Student: How can a binder cover a helical surface where greasy side chains lie among charged ones, without stranding a charge away from water? The target is an HPt domain-containing protein: MILRDGISPKKEYDVENSLERRVLDHLCRVYGLGLEEVRELYAIGRDTVGGTLGSLEEAQAREDWAGMADAAHMLKGTLFNMGLQELGEAARNLEMAAKEARTAEARRLHAELGLQLKEFRVPAAGA

The starting minibinder has 78 residues: MSLEEIIKAKKKKNKEAYIKFLIRFAELIKKRLKETGNFEEYNKLRNKISKFLSADEDEKEKFADELFDFLIDYAKSQ

Predicted complex (target, then binder):
């Protein structure tokens, strides 16, 4: 009953770049920005998401729930501005769970966000 | 440097990156508002950026949240 995804072969070639395309499309269409400006914003936002995911991991490992709420707040702002609405809402829920000491829910939301934002993770080797 | 100092430095660096993202985003939208003749919104955003840049450290987060709210409201109005 448990399984199922991750075992399927890749059917399409856009799986790993789908968030990037959503963000670039959002910034171009909704904000009317030119392509170079959009690529610059994307690069800054991607780096911010990656650094913030690292902060979430460190906060959870140390049971620093205030730090987790702070990181989730920044993640929420970055994701909403990049046009990733449902992921921004998940970060908001993580922020609230951490602030309200709902720690089991915070761990679960962090794990789900980490999977969904995998393409933004900064390599552990620090570059 | 102690572990706590390293963690503090990383948290500060992440906050600075988030601030850079918001400011760069706000400046690009401000430029767009001017180019499209939306001078009322241009002036509102210019003032919010100015308030953020001149804010004391204690108020920076509040004004960053106000910039965030402006950008989101602008996106929803498009």
């Amino acid at each position: 009953m448990i399984l199922r995804d991750g075992i399927s072969p890749k059917k399409e070639y856009d799986v790993e770049n789908s968030l990037e395309r959503r963000v670039l499309d959002h910034l171009c269409r909704v904000y009317g920005l030119g392509l170079e400006e959009v690529r610059e914003l994307y690069a800054i936002g991607r780096d911010t998401v990656g650094g913030t995911l690292g902060s979430l991991e460190e906060a959870q490992a140390r049971e620093d729930w205030a730090g987790m709420a702070d990181a989730a707040h920044m993640l929420k702002g970055t994701l909403f501005n990049m046009g990733l609405q449902e992921l921004g809402e998940a970060a908001r829920n993580l922020e609230m769970a951490a602030k309200e000491a709902r720690t089991a829910e915070a761990r679960r939301l962090h794990a789900e966000l980490g999977l969904q934002l995998k393409e933004f993770r900064v390599p552990a080797a620090g570059a | 440097m102690s572990l706590e100092e390293i963690i503090k430095a990383k948290k500060k660096k992440n906050k600075e990156a988030y601030i850079k993202f918001l400011i760069r985003f706000a400046e690009l939208i401000k430029k767009r508002l001017k180019e499209t003749g939306n001078f009322e919104e241009y002036n509102k955003l210019r003032n919010k950026i100015s308030k953020f840049l001149s804010a004391d450290e204690d108020e920076k987060e509040k004004f960053a949240d106000e910039l965030f709210d402006f950008l989101i409201d602008y996106a929803k109005s498009q």

Tutor: It must match both chemistries, here using its first and third helices. Every structure and binding effect we discuss is computed rather than measured.

Student: Would changing the binder's tyrosine 18 to alanine leave it binding any differently?

Tutor: Yes, more weakly, by prediction. This first-helix ring rests against target Thr48, Met74 and Gly77. Alanine reaches only Met74, probably leaving a gap.

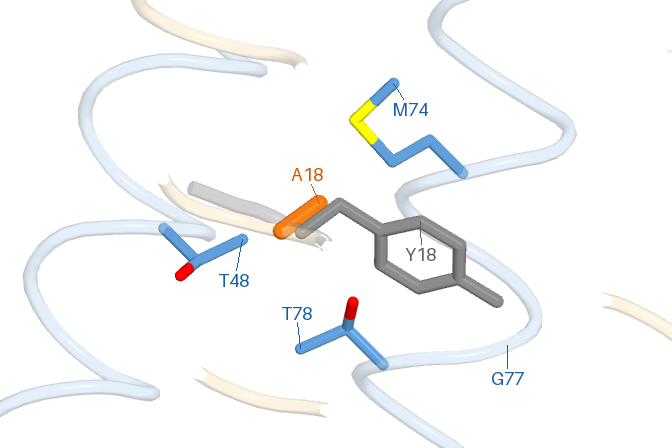
Tyrosine 18 to alanine near target Thr48, Met74, Gly77 and Thr78, with the old side chain gray, the new orange and target residues blue. In every panel, a dashed line is a polar contact in that particular model; the text follows the consensus of the predictions, so the two can differ.

Student: Would arginine 24 to lysine help or hurt?

Tutor: It is predicted to hurt. From the first helix, both touch target Leu41 and Ile44 and form a salt bridge with Glu40, so the contacts don't explain it.

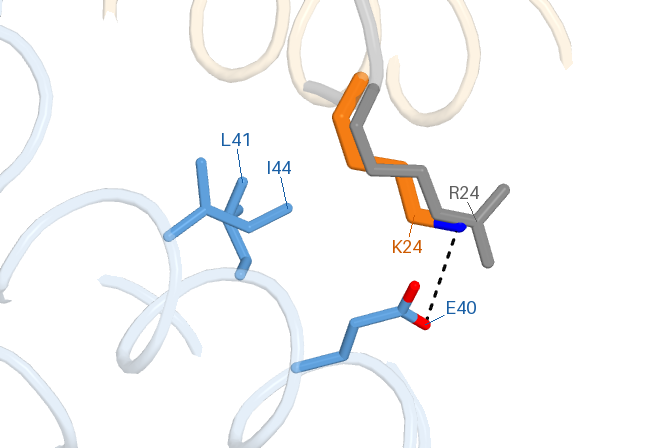
Arginine 24 to lysine, with target Glu40, Leu41 and Ile44.

Student: With isoleucine 72 to threonine, should we expect improvement?

Tutor: No, expect a decline. This third-helix isoleucine lies against target Phe80 and Asn81. Smaller, polar threonine only grazes Asn81, apparently giving up useful hydrophobic contact.

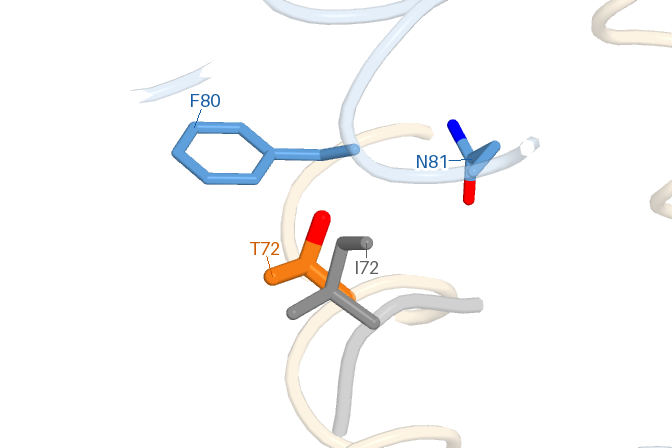
Isoleucine 72 to threonine, with target Phe80 and Asn81.

Student: Does lysine 11 to aspartate retain, exceed or fall short of the starting design's binding?

Tutor: Its predicted binding falls short. The first helix loses a salt bridge to target Asp64. Aspartate hydrogen-bonds to target Ser55 but sits near Glu58, which probably repels it.

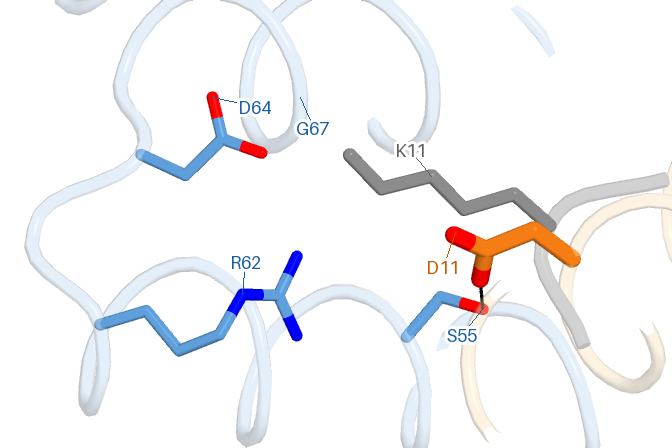
Lysine 11 to aspartate, with target Ser55, Arg62 and Asp64.

Student: Would lysine 15 to leucine alter binding?

Tutor: Yes, modelled binding weakens. This first-helix lysine leans on target Met74, which leucine scarcely reaches. Being greasier may not compensate for being shorter.

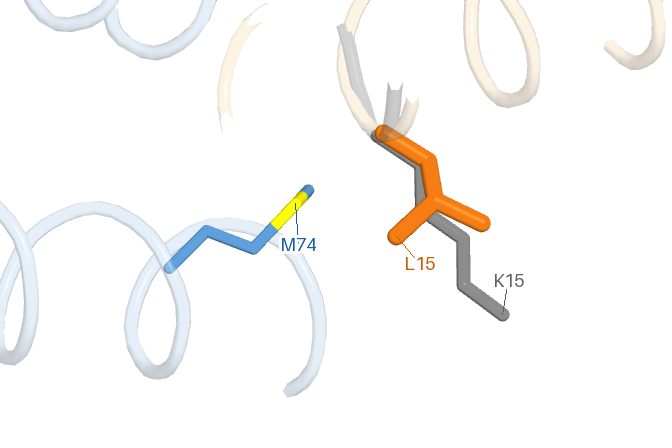
Lysine 15 to leucine, with target Met74.

Student: Would aspartate 65 to glutamine help or hurt?

Tutor: Hurt, the prediction says. The third-helix aspartate hydrogen-bonds to target His73. Longer, neutral glutamine merely brushes that ring, and the missing bond is the likely cost.

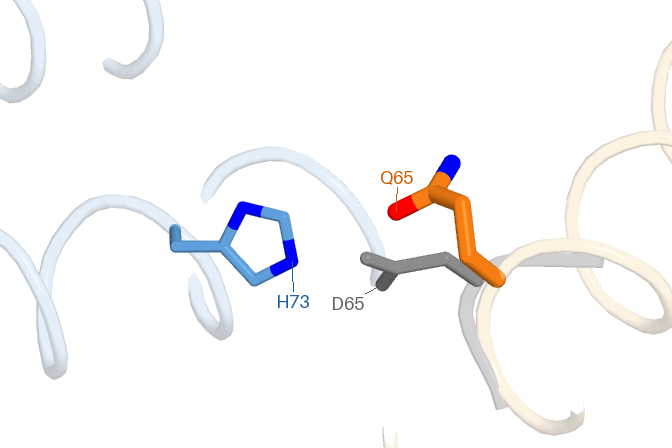
Aspartate 65 to glutamine, with target His73.

Student: If we change glutamate 61 to arginine, should the binder improve?

Tutor: Yes, improvement is expected. This third-helix glutamate hardly meets target His73. Arginine lies against it, hydrogen-bonds to it and forms salt bridges with target Asp70 and Glu95. Those gains seem to outweigh the target's nearby positive Lys99 and some packing lost elsewhere. This candidate becomes the incumbent, the design that further changes build on.

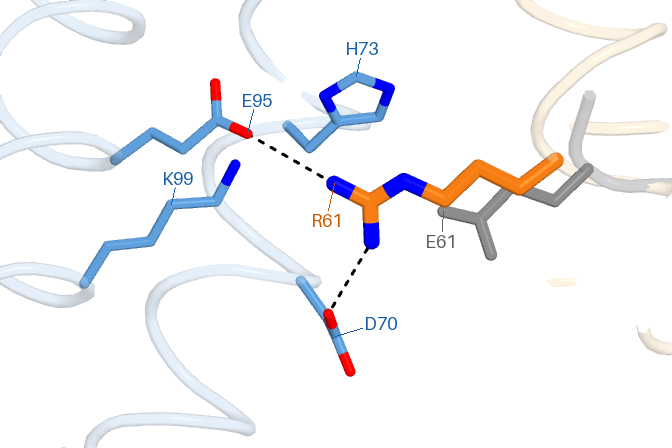
Glutamate 61 to arginine, with target Asp70, His73, Glu95 and Lys99.

Student: Does leucine 67 to isoleucine retain, exceed or fall short of the incumbent's binding?

Tutor: It exceeds it, as computed, and is carried forward. Neither side chain at this third-helix position keeps contact with the target, so the interface offers no explanation.

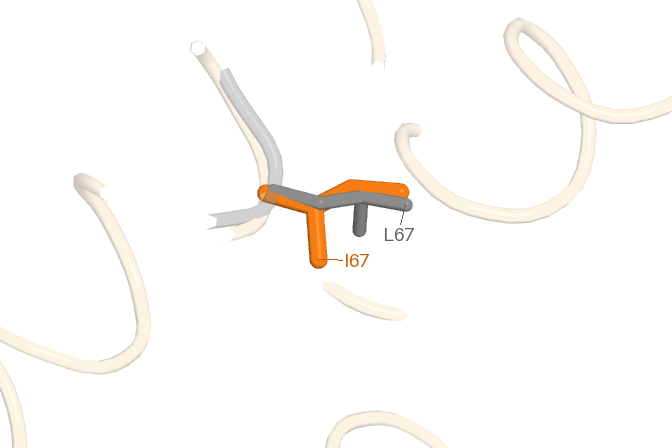
Leucine 67 to isoleucine, with no target residue close enough to draw.

Student: Would alanine 17 to valine make any difference to binding?

Tutor: Yes, it is predicted to weaken. This first-helix alanine nestles against target Thr48 and hydrogen-bonds to it through the binder's backbone. Valine loses both contacts, suggesting there is little room for branching.

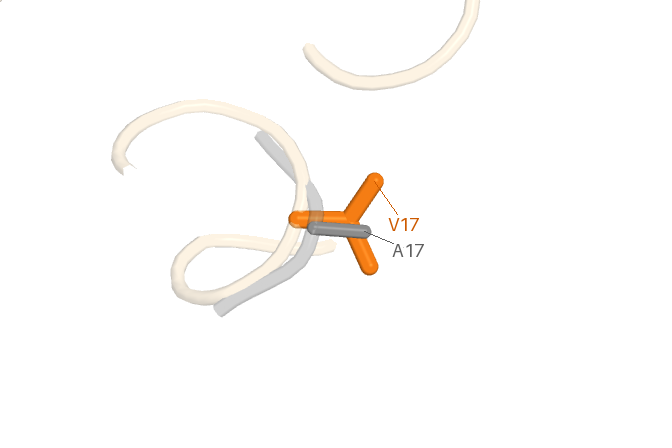
Alanine 17 to valine, with the old binder laid onto the new pose.

Student: Would phenylalanine 25 to lysine help or hurt?

Tutor: Hurt badly, in the prediction. The first-helix ring sits among target Leu27, Tyr31, Leu41 and Asn81. Lysine holds none of them, and the binder docks differently. This largely hydrophobic patch probably cannot accommodate a charge.

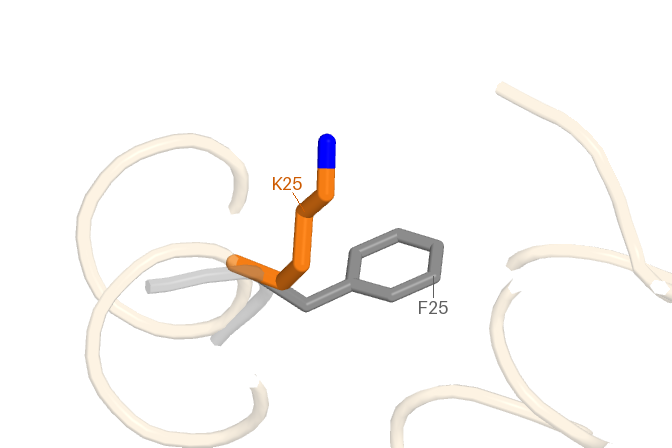
Phenylalanine 25 to lysine, with the old binder overlaid on the new pose.

Student: Should we expect improvement from tyrosine 18 to lysine?

Tutor: No, expect a steep decline. Lysine keeps target Met74 but loses Thr48, and hydrogen bonds to target Tyr31 and His73 disappear elsewhere. Together with the alanine candidate, this suggests the broad ring matters.

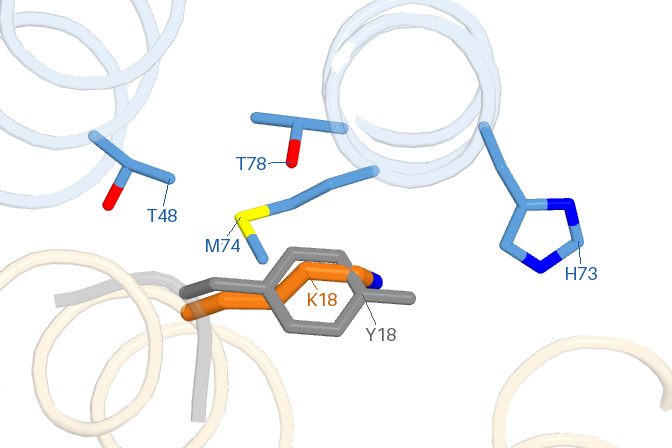
Tyrosine 18 to lysine, with target Thr48, His73, Met74 and Thr78.

Student: Does phenylalanine 68 to leucine match, exceed or fall short of the incumbent?

Tutor: It falls short in modelled binding. The third-helix ring spans target Gly77 and Asn81, whereas leucine covers only Gly77. Glycine leaves backbone exposed, which may suit a flat ring.

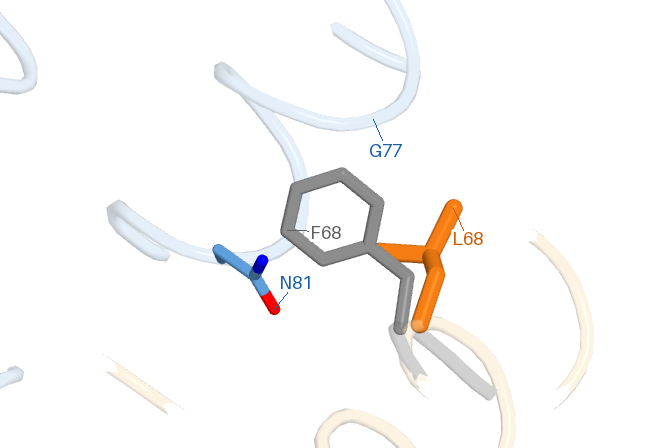
Phenylalanine 68 to leucine, with target Gly77 and Asn81.

Student: Would lysine 15 to aspartate bind any differently?

Tutor: Yes, far more weakly, by prediction. In the incumbent, lysine only skims target Met74, as does aspartate. However, binder Arg61 loses its bonds to target His73 and Glu95, so the damage may be indirect.

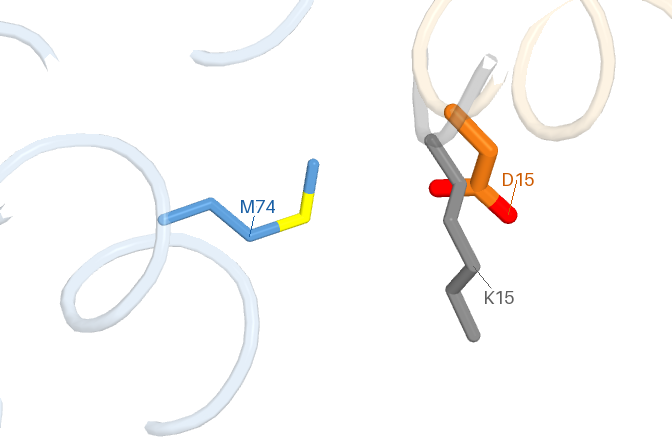
Lysine 15 to aspartate, with target Met74.

Student: Would isoleucine 72 to leucine help or hurt?

Tutor: Neither, really, as modelled, so isoleucine stays. Both cover target Phe80 and Asn81. Given the threonine result, hydrophobic bulk seems more important than where the chain branches.

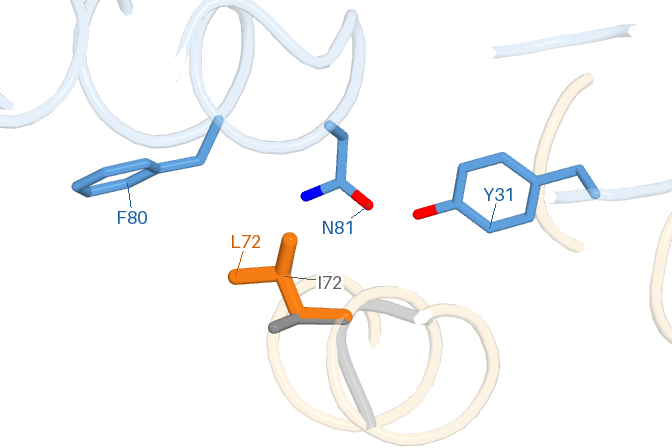
Isoleucine 72 to leucine, with target Tyr31, Phe80 and Asn81.

Student: If we change arginine 61 to glutamate, should the binder improve?

Tutor: No, expect a large decline. The reversal removes the salt bridges to target Asp70 and Glu95 and the hydrogen bond to His73, supporting the idea that this acidic patch favors a positive partner.

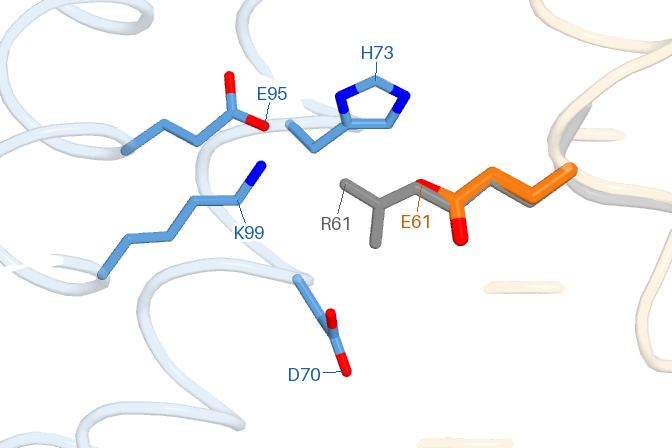
Arginine 61 to glutamate, with target Asp70, His73, Glu95 and Lys99.

Student: Does asparagine 14 to methionine retain, exceed or fall short of the incumbent's binding?

Tutor: It roughly retains the predicted binding, and asparagine stays. Both touch target Gly51 and Thr52 from the first helix. Methionine trades hydrogen bonds to target Thr52 and Ser55 for contact with Met74, apparently an even exchange.

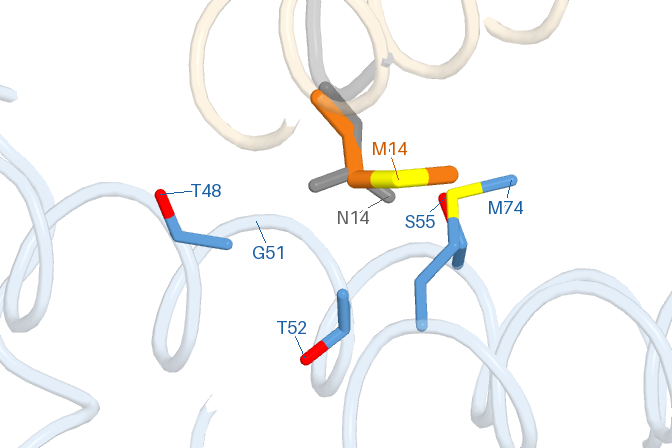
Asparagine 14 to methionine, with target Gly51, Thr52, Ser55 and Met74.

Student: Would arginine 32 to isoleucine alter binding?

Tutor: Yes, computed binding is much weaker. This first-helix arginine hydrogen-bonds to the target's backbone at Tyr31 and Gly32. Isoleucine's side chain cannot, and finds no lasting contact. The binder shifts position, suggesting arginine acts as an anchor.

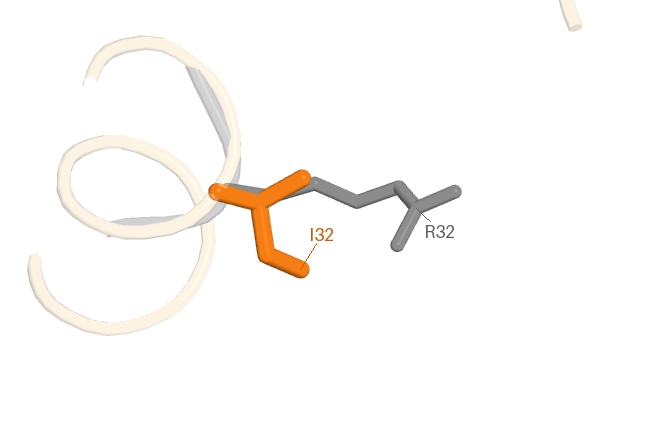
Arginine 32 to isoleucine, with the old binder laid onto the new pose.

Student: Would phenylalanine 68 to tyrosine help or hurt?

Tutor: It is expected to hurt. Tyrosine keeps target Gly77 and Asn81 and adds Phe80, so the contacts don't account for the decline. Perhaps its hydroxyl is costly to bury.

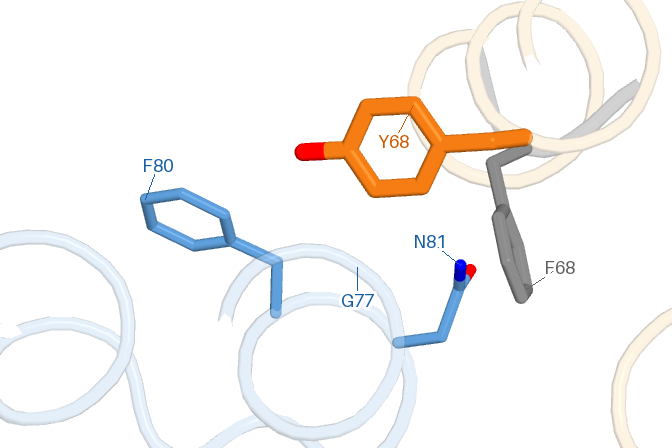
Phenylalanine 68 to tyrosine, with target Gly77, Phe80 and Asn81.

Student: Which design is best overall?

Tutor: The one combining glutamate 61 to arginine with leucine 67 to isoleucine. It is predicted to be far better than the start, with a confidently modelled interface: MSLEEIIKAKKKKNKEAYIKFLIRFAELIKKRLKETGNFEEYNKLRNKISKFLSADEDEKRKFADEIFDFLIDYAKSQ

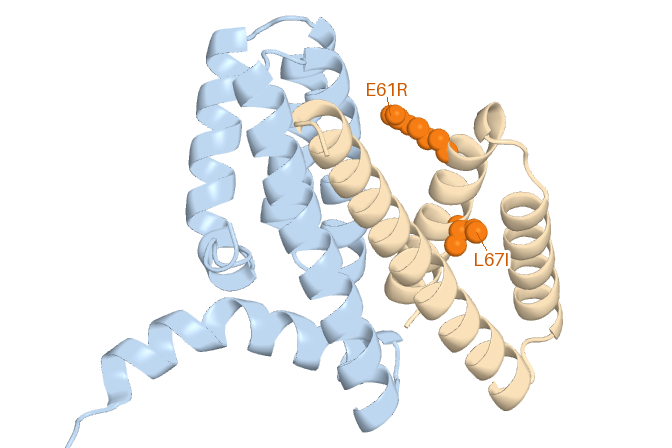
The final complex, with the target pale blue, the binder pale orange and side chains that differ from the start as orange spheres.

Student: What does this target want from a binder?

Tutor: The predictions favor an aromatic core with polar anchors around it. On the binder's first helix, that means Tyr18 against target Thr48 and Met74, Phe25 in the patch around target Leu27 and Leu41, and a small residue at 17. Binder Phe21 also makes broad contact, though no candidate tests it. Around these, they favor lysine at 11 facing target Asp64, lysine at 15, arginine at 24 facing target Glu40, and arginine at 32 reaching the target's backbone.

On the third helix, they favor arginine at 61 for target Asp70 and Glu95, aspartate at 65 for target His73, isoleucine at 67, phenylalanine at 68, and isoleucine or leucine at 72. They disfavor acids at binder positions 11, 15 and 61, extra bulk at 17, a hydroxyl on the ring at 68, and smaller or charged replacements for the core rings.